# Side-chain replacements in a minibinder against ribonuclease T1

The starting design was a 79-residue minibinder, with an N-terminal loop and three helices, set against a largely loop-built surface of a bacterial ribonuclease T1.

Target: MTRSLLRRAGLLLALALPACAPPGGESAAAPSSPPPITAPAPAAEAAPRTDPRSGLLLVRVSALPREGQEVLRQIAQGGPFRYEKDGSTFGNREGLLPAEVRGYYREYTVPTPGESDRGARRIVCGGRPVTSTAECYYTADHYASFRRVLP

Starting design: DRRYDRYDDRYDDDDNFPARMLVRRELEKLRRRLEYAPPEDRKRIIENRARKIRRKAREKGYPEEEYKYRLKAYLRALQ

Here is the predicted structure of the unmutated complex.
Amino acid sequence: MTRSLLRRAGLLLALALPACAPPGGESAAAPSSPPPITAPAPAAEAAPRTDPRSGLLLVRVSALPREGQEVLRQIAQGGPFRYEKDGSTFGNREGLLPAEVRGYYREYTVPTPGESDRGARRIVCGGRPVTSTAECYYTADHYASFRRVLP
Amino acid sequence: DRRYDRYDDRYDDDDNFPARMLVRRELEKLRRRLEYAPPEDRKRIIENRARKIRRKAREKGYPEEEYKYRLKAYLRALQ
Repeated sequence: MTRSLLRRAGLLLALALPACAPPGGESAAAPSSPPPITAPAPAAEAAPRTDPRSGLLLVRVSALPREGQEVLRQIAQGGPFRYEKDGSTFGNREGLLPAEVRGYYREYTVPTPGESDRGARRIVCGGRPVTSTAECYYTADHYASFRRVLP
Repeated sequence: DRRYDRYDDRYDDDDNFPARMLVRRELEKLRRRLEYAPPEDRKRIIENRARKIRRKAREKGYPEEEYKYRLKAYLRALQ
């Protein structure tokens, strides 16, 4: 029953409703972060599946590709390394790893079987000595996301 | 050999940081576009964005190796 505003309401009844719809582009309430370029860590405190230092999800050495496990062994031995860039400084300029001085991180290529180029897989290790694997991170997407490697 | 670790940038990936940021930004746009794209349009939208990323990176002179790997990895994850 629409009795209240009928005195001037003849025109108000007509179109007061259509302006309710905000622009469709406002579906920028688009809910989500992207699919997993990087997992935002949900409620990570509820489970110790994340590294307290980096906030990154963990990965056990045994869950790495075999080539990644071999690269960790090569790091611990001081080489030899397959690729010219192996052992070079990783700048961490995207800030996905803990902030450290330049030169703290080094990167290594993890070969992808069947590919003749370096592929997208990397291990990045930090700290001293350069042969230490105590702080290493794994990426399968060319530095776009990392997991902390559990020794 | 600590004397080299702060200033050895012969193979430092900092030279490729702008390429990685270009790819990251363009892929974020792609993800948003795909969120409400009809399924039949997804392949075309992905291909158009990938072509645009490669064109922009070439115009900037970025090394192909630094944007092709990130682009390939992301496209694989969309599947």

Binding was never measured, and every structure and outcome here is a computed prediction.

In the binder's loop, D12 formed a salt bridge with target R102, and D13 hydrogen-bonded to the backbone of target G91. Helix 1 laid F17 against target R93 and E94, while R20 and R24 paired with E94. From helix 3, R70 also reached E94, Y69 rested on target residues 117–120 and H142, and K68 and K72 paired with target D117 and E115, respectively.

Each round altered the current lead, the best design to that point. Throughout, residues cited with numbers above 77 are the target's, and the rest are the binder's.

## Round 1: Y11N/R25E/E66A/A77R

Y11 grazed target K85 and E66 grazed H142, while R25 and A77 had no lasting contacts. The binder with these replacements was predicted to outbind the starting design and became the current lead.

In a shifted pose, N11 hydrogen-bonded to the T89 backbone and R77 formed a salt bridge with D141. Either could have helped, whereas E25 and A66 stayed off the target.

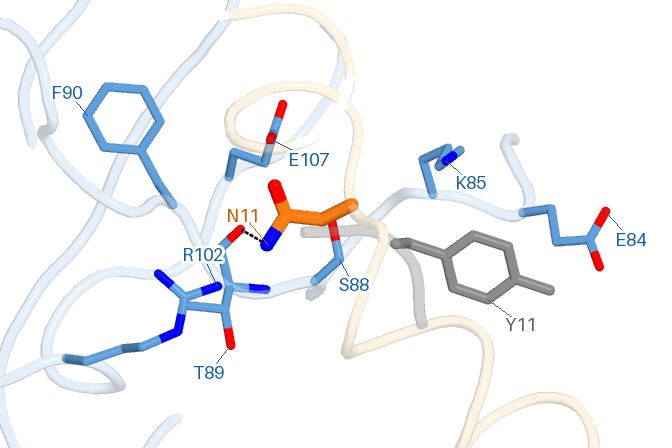
Y11N is shown near target K85, T89 and R102, with the old side chain gray, the new one orange and target residues blue. These views use one predicted model apiece and draw its polar contacts as dashes; the discussion ignores those that don't recur across predictions.

## Round 2: F17A/Y69N

F17 lay against target R93 and E94, and Y69 against D117, G119, A120 and H142. The pair of replacements was evaluated for its predicted effect on binding, and the call was strongly unfavorable.

No reliable pose emerged. Small side chains probably could not cover the surfaces these rings had covered.

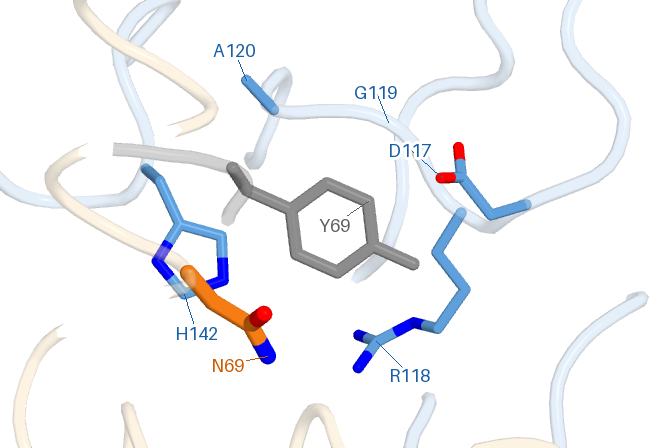
Y69N is shown with target D117, R118, G119, A120 and H142.

## Round 3: Y7L/R24E/R70E

Y7 had no stable contact. R24 and R70 paired with target E94, and R70 also bonded to the H142 and Y143 backbone. The variant was predicted to bind far less strongly than the current lead.

It could not be placed with confidence. Reversing the charges beside E94 likely turned attraction into repulsion.

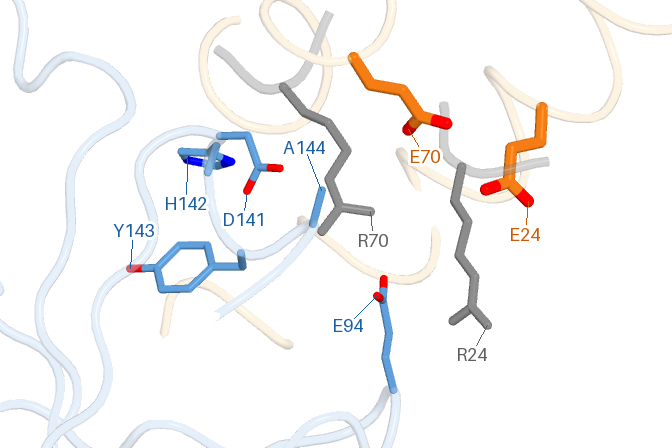
R70E and R24E are shown with target E94 and D141 through A144.

## Round 4: D8A/D14N/R70I

D8 was free of the target, D14 engaged R93 and R102, and R70 linked E94 to the H142 loop. In the prediction, the variant performed worse than the current lead.

The pose moved, I70 lost contact and N14 only brushed its former partners. R20 gained hydrogen bonds to H142, apparently too little to offset the lost salt bridges.

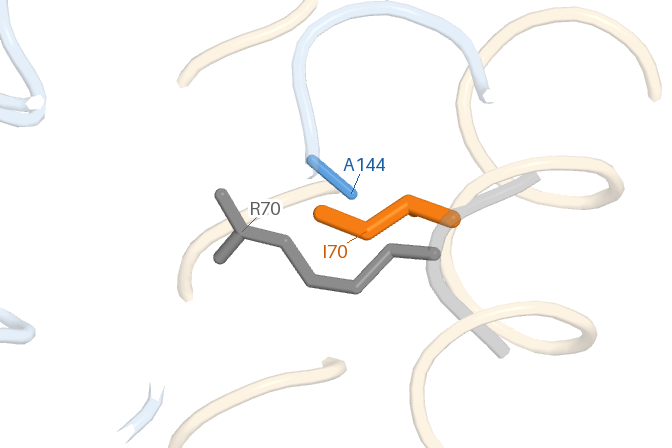
R70I is shown near target A144, with the old binder laid onto the new pose.

## Round 5: N11D/F17D/R20M/R24F

N11 bonded to the target's T89 backbone, F17 covered R93 and E94, and R20 and R24 paired with E94. The resulting binder was predicted to underperform the current lead by a wide margin.

Its placement was uncertain. Removing positive charges around E94 while putting an acid nearby plausibly undermined this patch.

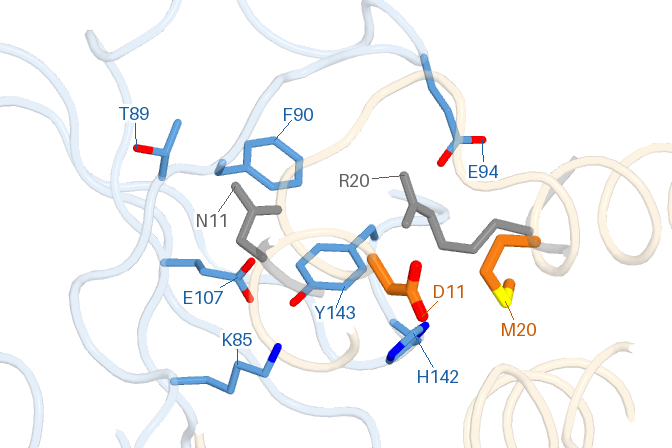
N11D and R20M are shown on the earlier design's pose, with target K85, T89, E94 and Y143.

## Round 6: D12S/D14E/F17Y

D12 paired with target R118 but lay near acidic E107. D14 engaged R93 and R102, and F17 covered R93 and E94. The predicted effect of the replacements on binding was unfavorable.

Y17 kept the ring contacts and E14 held R102, but S12 gave up R118. The pose shifted, and R70, K72 and A73 lost contacts, so the cost may have arisen partly in helix 3.

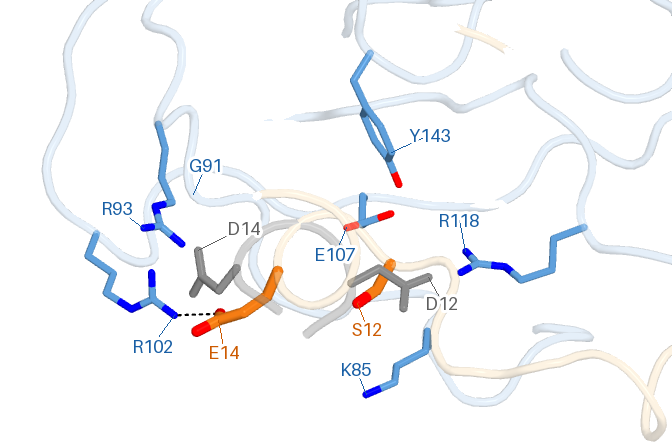
D12S and D14E are shown with target R93, R102, E107 and R118.

## Round 7: D12G/N16D

D12 sat between attraction to target R118 and repulsion from E107, and N16 had no steady partner. The variant was predicted to bind more strongly than the current lead and replaced it.

In the new pose, G12 lightly touched K85, S88, T89 and E107, while D16 and R20 settled against H142. Glycine may have let the loop approach the target backbone, although its contribution was not separated from that of D16.

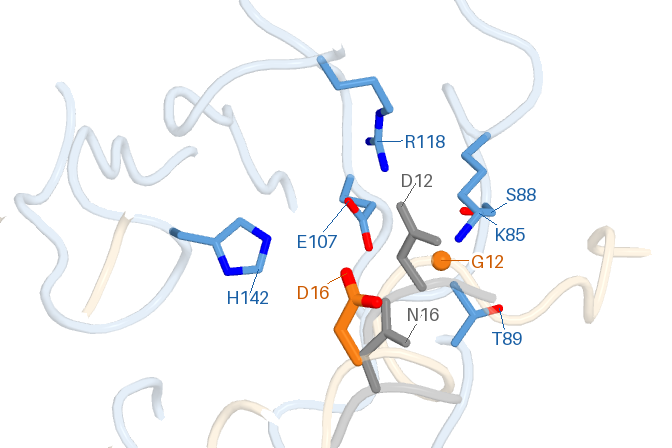
D12G and N16D are shown with target S88, T89, E107 and H142.

## Round 8: Y7N/R10L/R24E

Y7 made no persistent contact, R10 hydrogen-bonded to the backbone of target E84 and D86, and R24 paired with E94. As modelled, the variant performed far worse than the current lead.

The binder shifted, with N7 and E24 off the target and L10 just reaching R102. Leucine cannot donate side-chain hydrogen bonds, and E94 probably repelled glutamate.

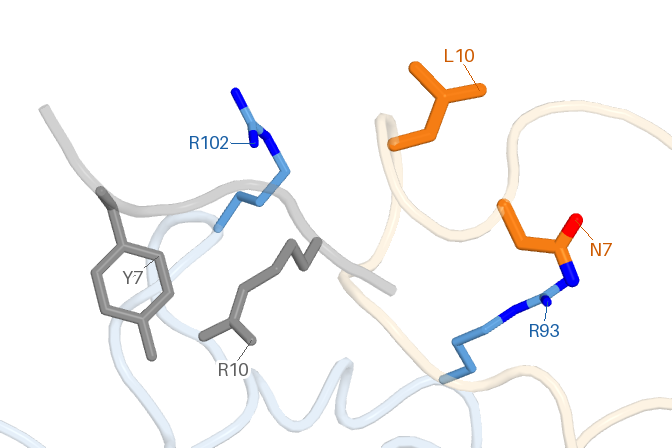
R10L and Y7N are shown near target R93 and R102, with the old binder laid onto the new pose.

## Round 9: L27M/E59R/L75E

L27, E59 and L75, one in each helix, had no regular contact with the target. The binder with these replacements was predicted to outbind the current lead and was carried forward.

The new residues also stayed clear. Elsewhere, N11 gained a hydrogen bond to R102 and R70 lost its bond to Y143. These contacts did not readily explain the gain.

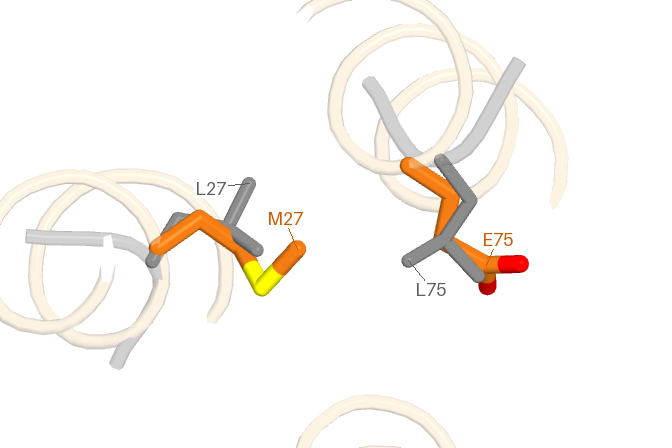
L27M and L75E are shown, with no target residue close enough to draw.

## Round 10: R10T/D16M/F17H

R10 engaged target E84, S88 and T89, D16 rested on H142, and F17 lay against R93. The computed effect on binding was strongly unfavorable.

None of the new residues held the target in the shifted pose. G12 also lost its backbone bonds to S88 and T89, suggesting that the loop had come loose.

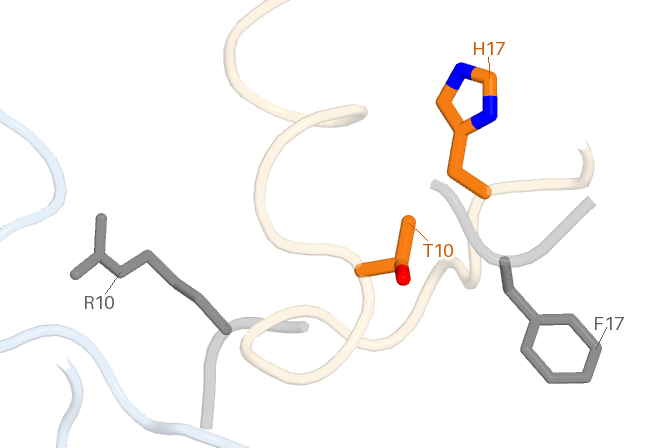
R10T and F17H are shown with the old binder laid onto the new pose and no target residue within drawing range.

## Round 11: R24Y/E65L/R70S

R24 and R70 paired with target E94, while E65 lay against like-charged D117. The variant was expected to bind much less strongly than the current lead.

No dependable pose was found. Any relief of repulsion at D117 was presumably outweighed by losing the arginines.

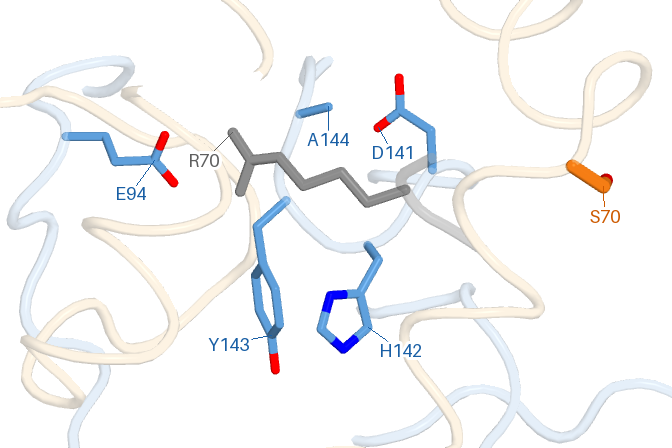
R70S is shown on the earlier design's pose, with target E94 and D141 through A144.

## Round 12: R3Y/D14M/F17L/R70N

R3 was unengaged, D14 and F17 held target R93, and R70 contacted E94 and A144. Against the target, the variant's predicted performance was worse than the current lead's.

Y3 found G78 through P80 and L17 still met R93, but M14 disengaged and N70 only skimmed the H142 loop. R24 also lost E94. The added packing seemingly could not replace the salt bridges.

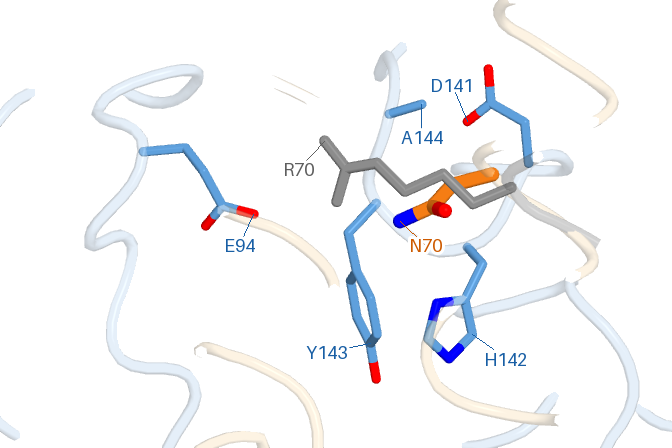
R70N is shown with target E94 and D141 through A144.

## Round 13: G12Y/D13W/D14E/F17E

G12 bonded through its backbone to target S88 and T89, D13 engaged F90, G91 and E107, and D14 and F17 held R93. The binder was predicted to underperform the current lead severely.

E17 still touched R93, but the pose shifted, W13 kept only glancing contacts, and Y12, E14 and R10 came away. The bulky rings probably did not fit where the backbones had met.

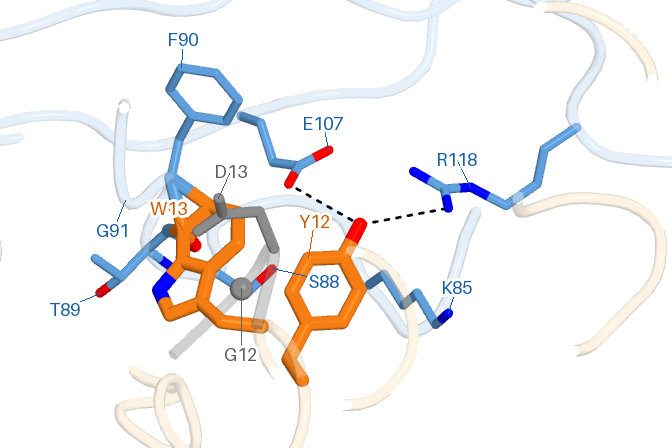
D13W and G12Y are shown near target S88 through G91 and E107, with the old binder laid onto the new pose.

## Round 14: D9K/R24Y/R70S

D9 had no fixed partner, while R24 and R70 formed salt bridges with target E94. The call on predicted binding was strongly unfavorable.

K9 stayed free, Y24 bonded to the E94 backbone and S70 touched H142. The pose moved and R10 lost its hold. Neutral contacts appeared to be poor substitutes for charge pairing.

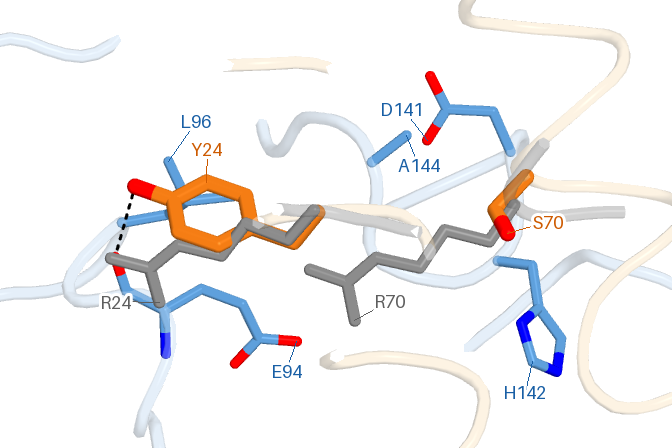
R70S and R24Y are shown near target E94, H142 and A144, with the old binder laid onto the new pose.

## Round 15: E65Y/R70Y

E65 lay against target D117, and R70 contacted E94 and A144. The variant was predicted to bind less strongly than the current lead.

Y65 made only faint contacts. Y70 hydrogen-bonded to E94 and lay against Y143 and A144, but R24 lost its salt bridge. Tyrosine had the reach, so the missing charge was a likely cause.

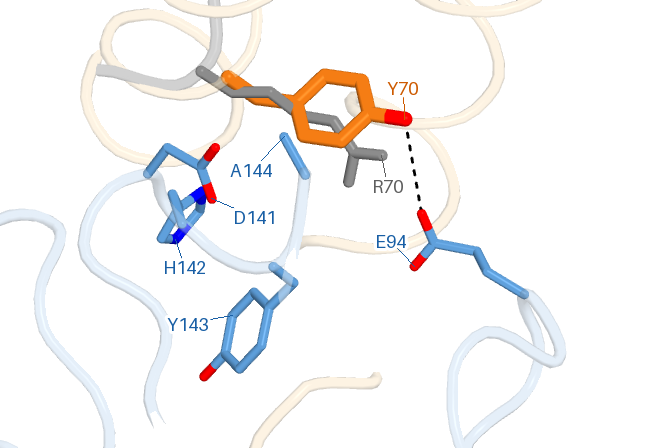
R70Y is shown with target E94 and D141 through A144.

## Round 16: D13R/E65M/R70N/R77Q

D13 engaged target F90 and G91 beside acidic E107, and E65 touched D117. R70 paired with E94, and R77 with D141. In the model, the variant performed far worse than the current lead.

M65 stayed on D117, but N70 scarcely touched the target, and R13, Q77 and R10 disengaged as the pose changed. Losses in both the loop and helix 3 probably contributed.

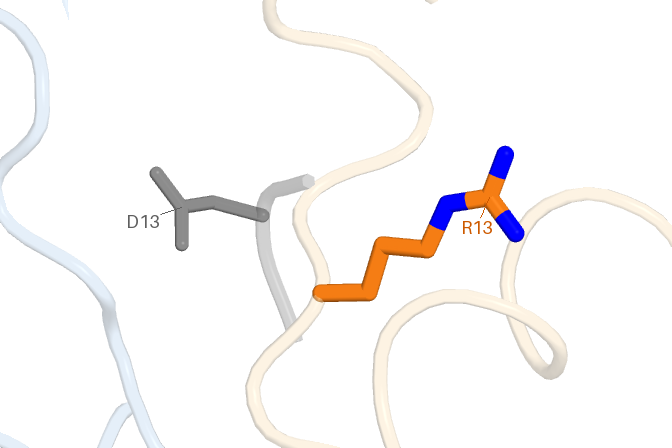
D13R is shown with the old binder laid onto the new pose and no target residue near enough to draw.

## Round 17: D5W/F17A

D5 made no sustained contact, and F17 lay against target R93. The binder with these replacements was predicted to fall far short of the current lead.

W5 found no partner, A17 still touched R93, and R10 lost contact with S88. The contacts changed too little to explain the drop, though alanine would be expected to bury less surface.

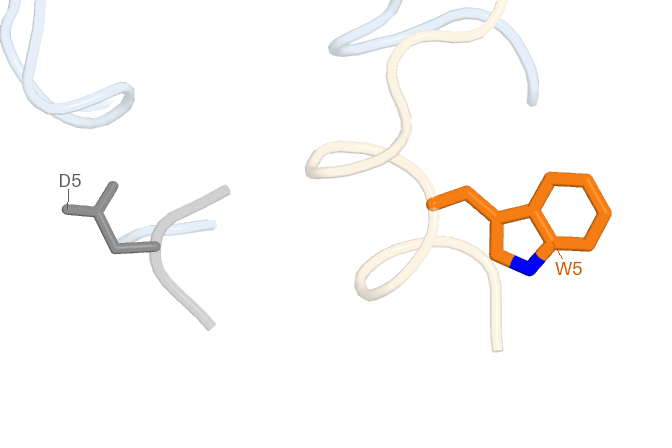
D5W is shown with the old binder laid onto the new pose and no target residue close enough to include.

## Round 18: R24Q/E65D/R70Q

R24 and R70 paired with target E94, and E65 rested against D117. The predicted effect on binding was unfavorable.

Q70 bonded to the H142 backbone, but Q24 and D65 made only marginal contacts and M21 left E94. Polar but uncharged glutamine apparently could not stand in for arginine.

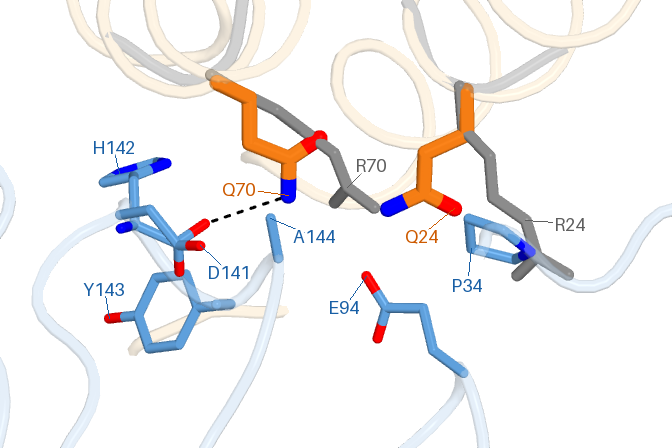
R70Q and R24Q are shown near target E94, H142 and A144, with the old binder laid onto the new pose.

## The final design and the target's preferences

The best design came from round 9 and also carried the replacements from rounds 1 and 7. It was predicted to bind far better than the start, with a confidently modelled interface.

Final design: DRRYDRYDDRNGDDDDFPARMLVREEMEKLRRRLEYAPPEDRKRIIENRARKIRRKARRKGYPEEAYKYRLKAYERRLQ

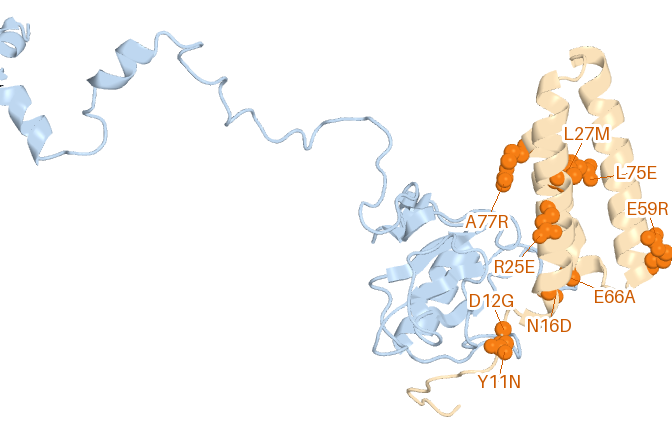
The final complex is shown with the target pale blue, the binder pale orange and side chains that differ from the start as orange spheres.

Replacements were always made in groups, so preferences at single positions remain inferences. The predictions favor arginines at binder positions 20, 24 and 70 around target E94, and every variant that replaced any of them fared worse. They also favor F17 and D14 against target R93. Along helix 3, the favored design placed aromatic Y69 on the target's 115–120 loop, with basic K68 and R77 facing D117 and D141.

In the binder's loop, the predictions favor a close backbone fit to target S88 through G91, supported by R10, N11, a glycine at 12 and a compact D13. They argue against bulk at 12 and 13, small or charged residues at 17, and neutral or acidic substitutes for the arginines around E94.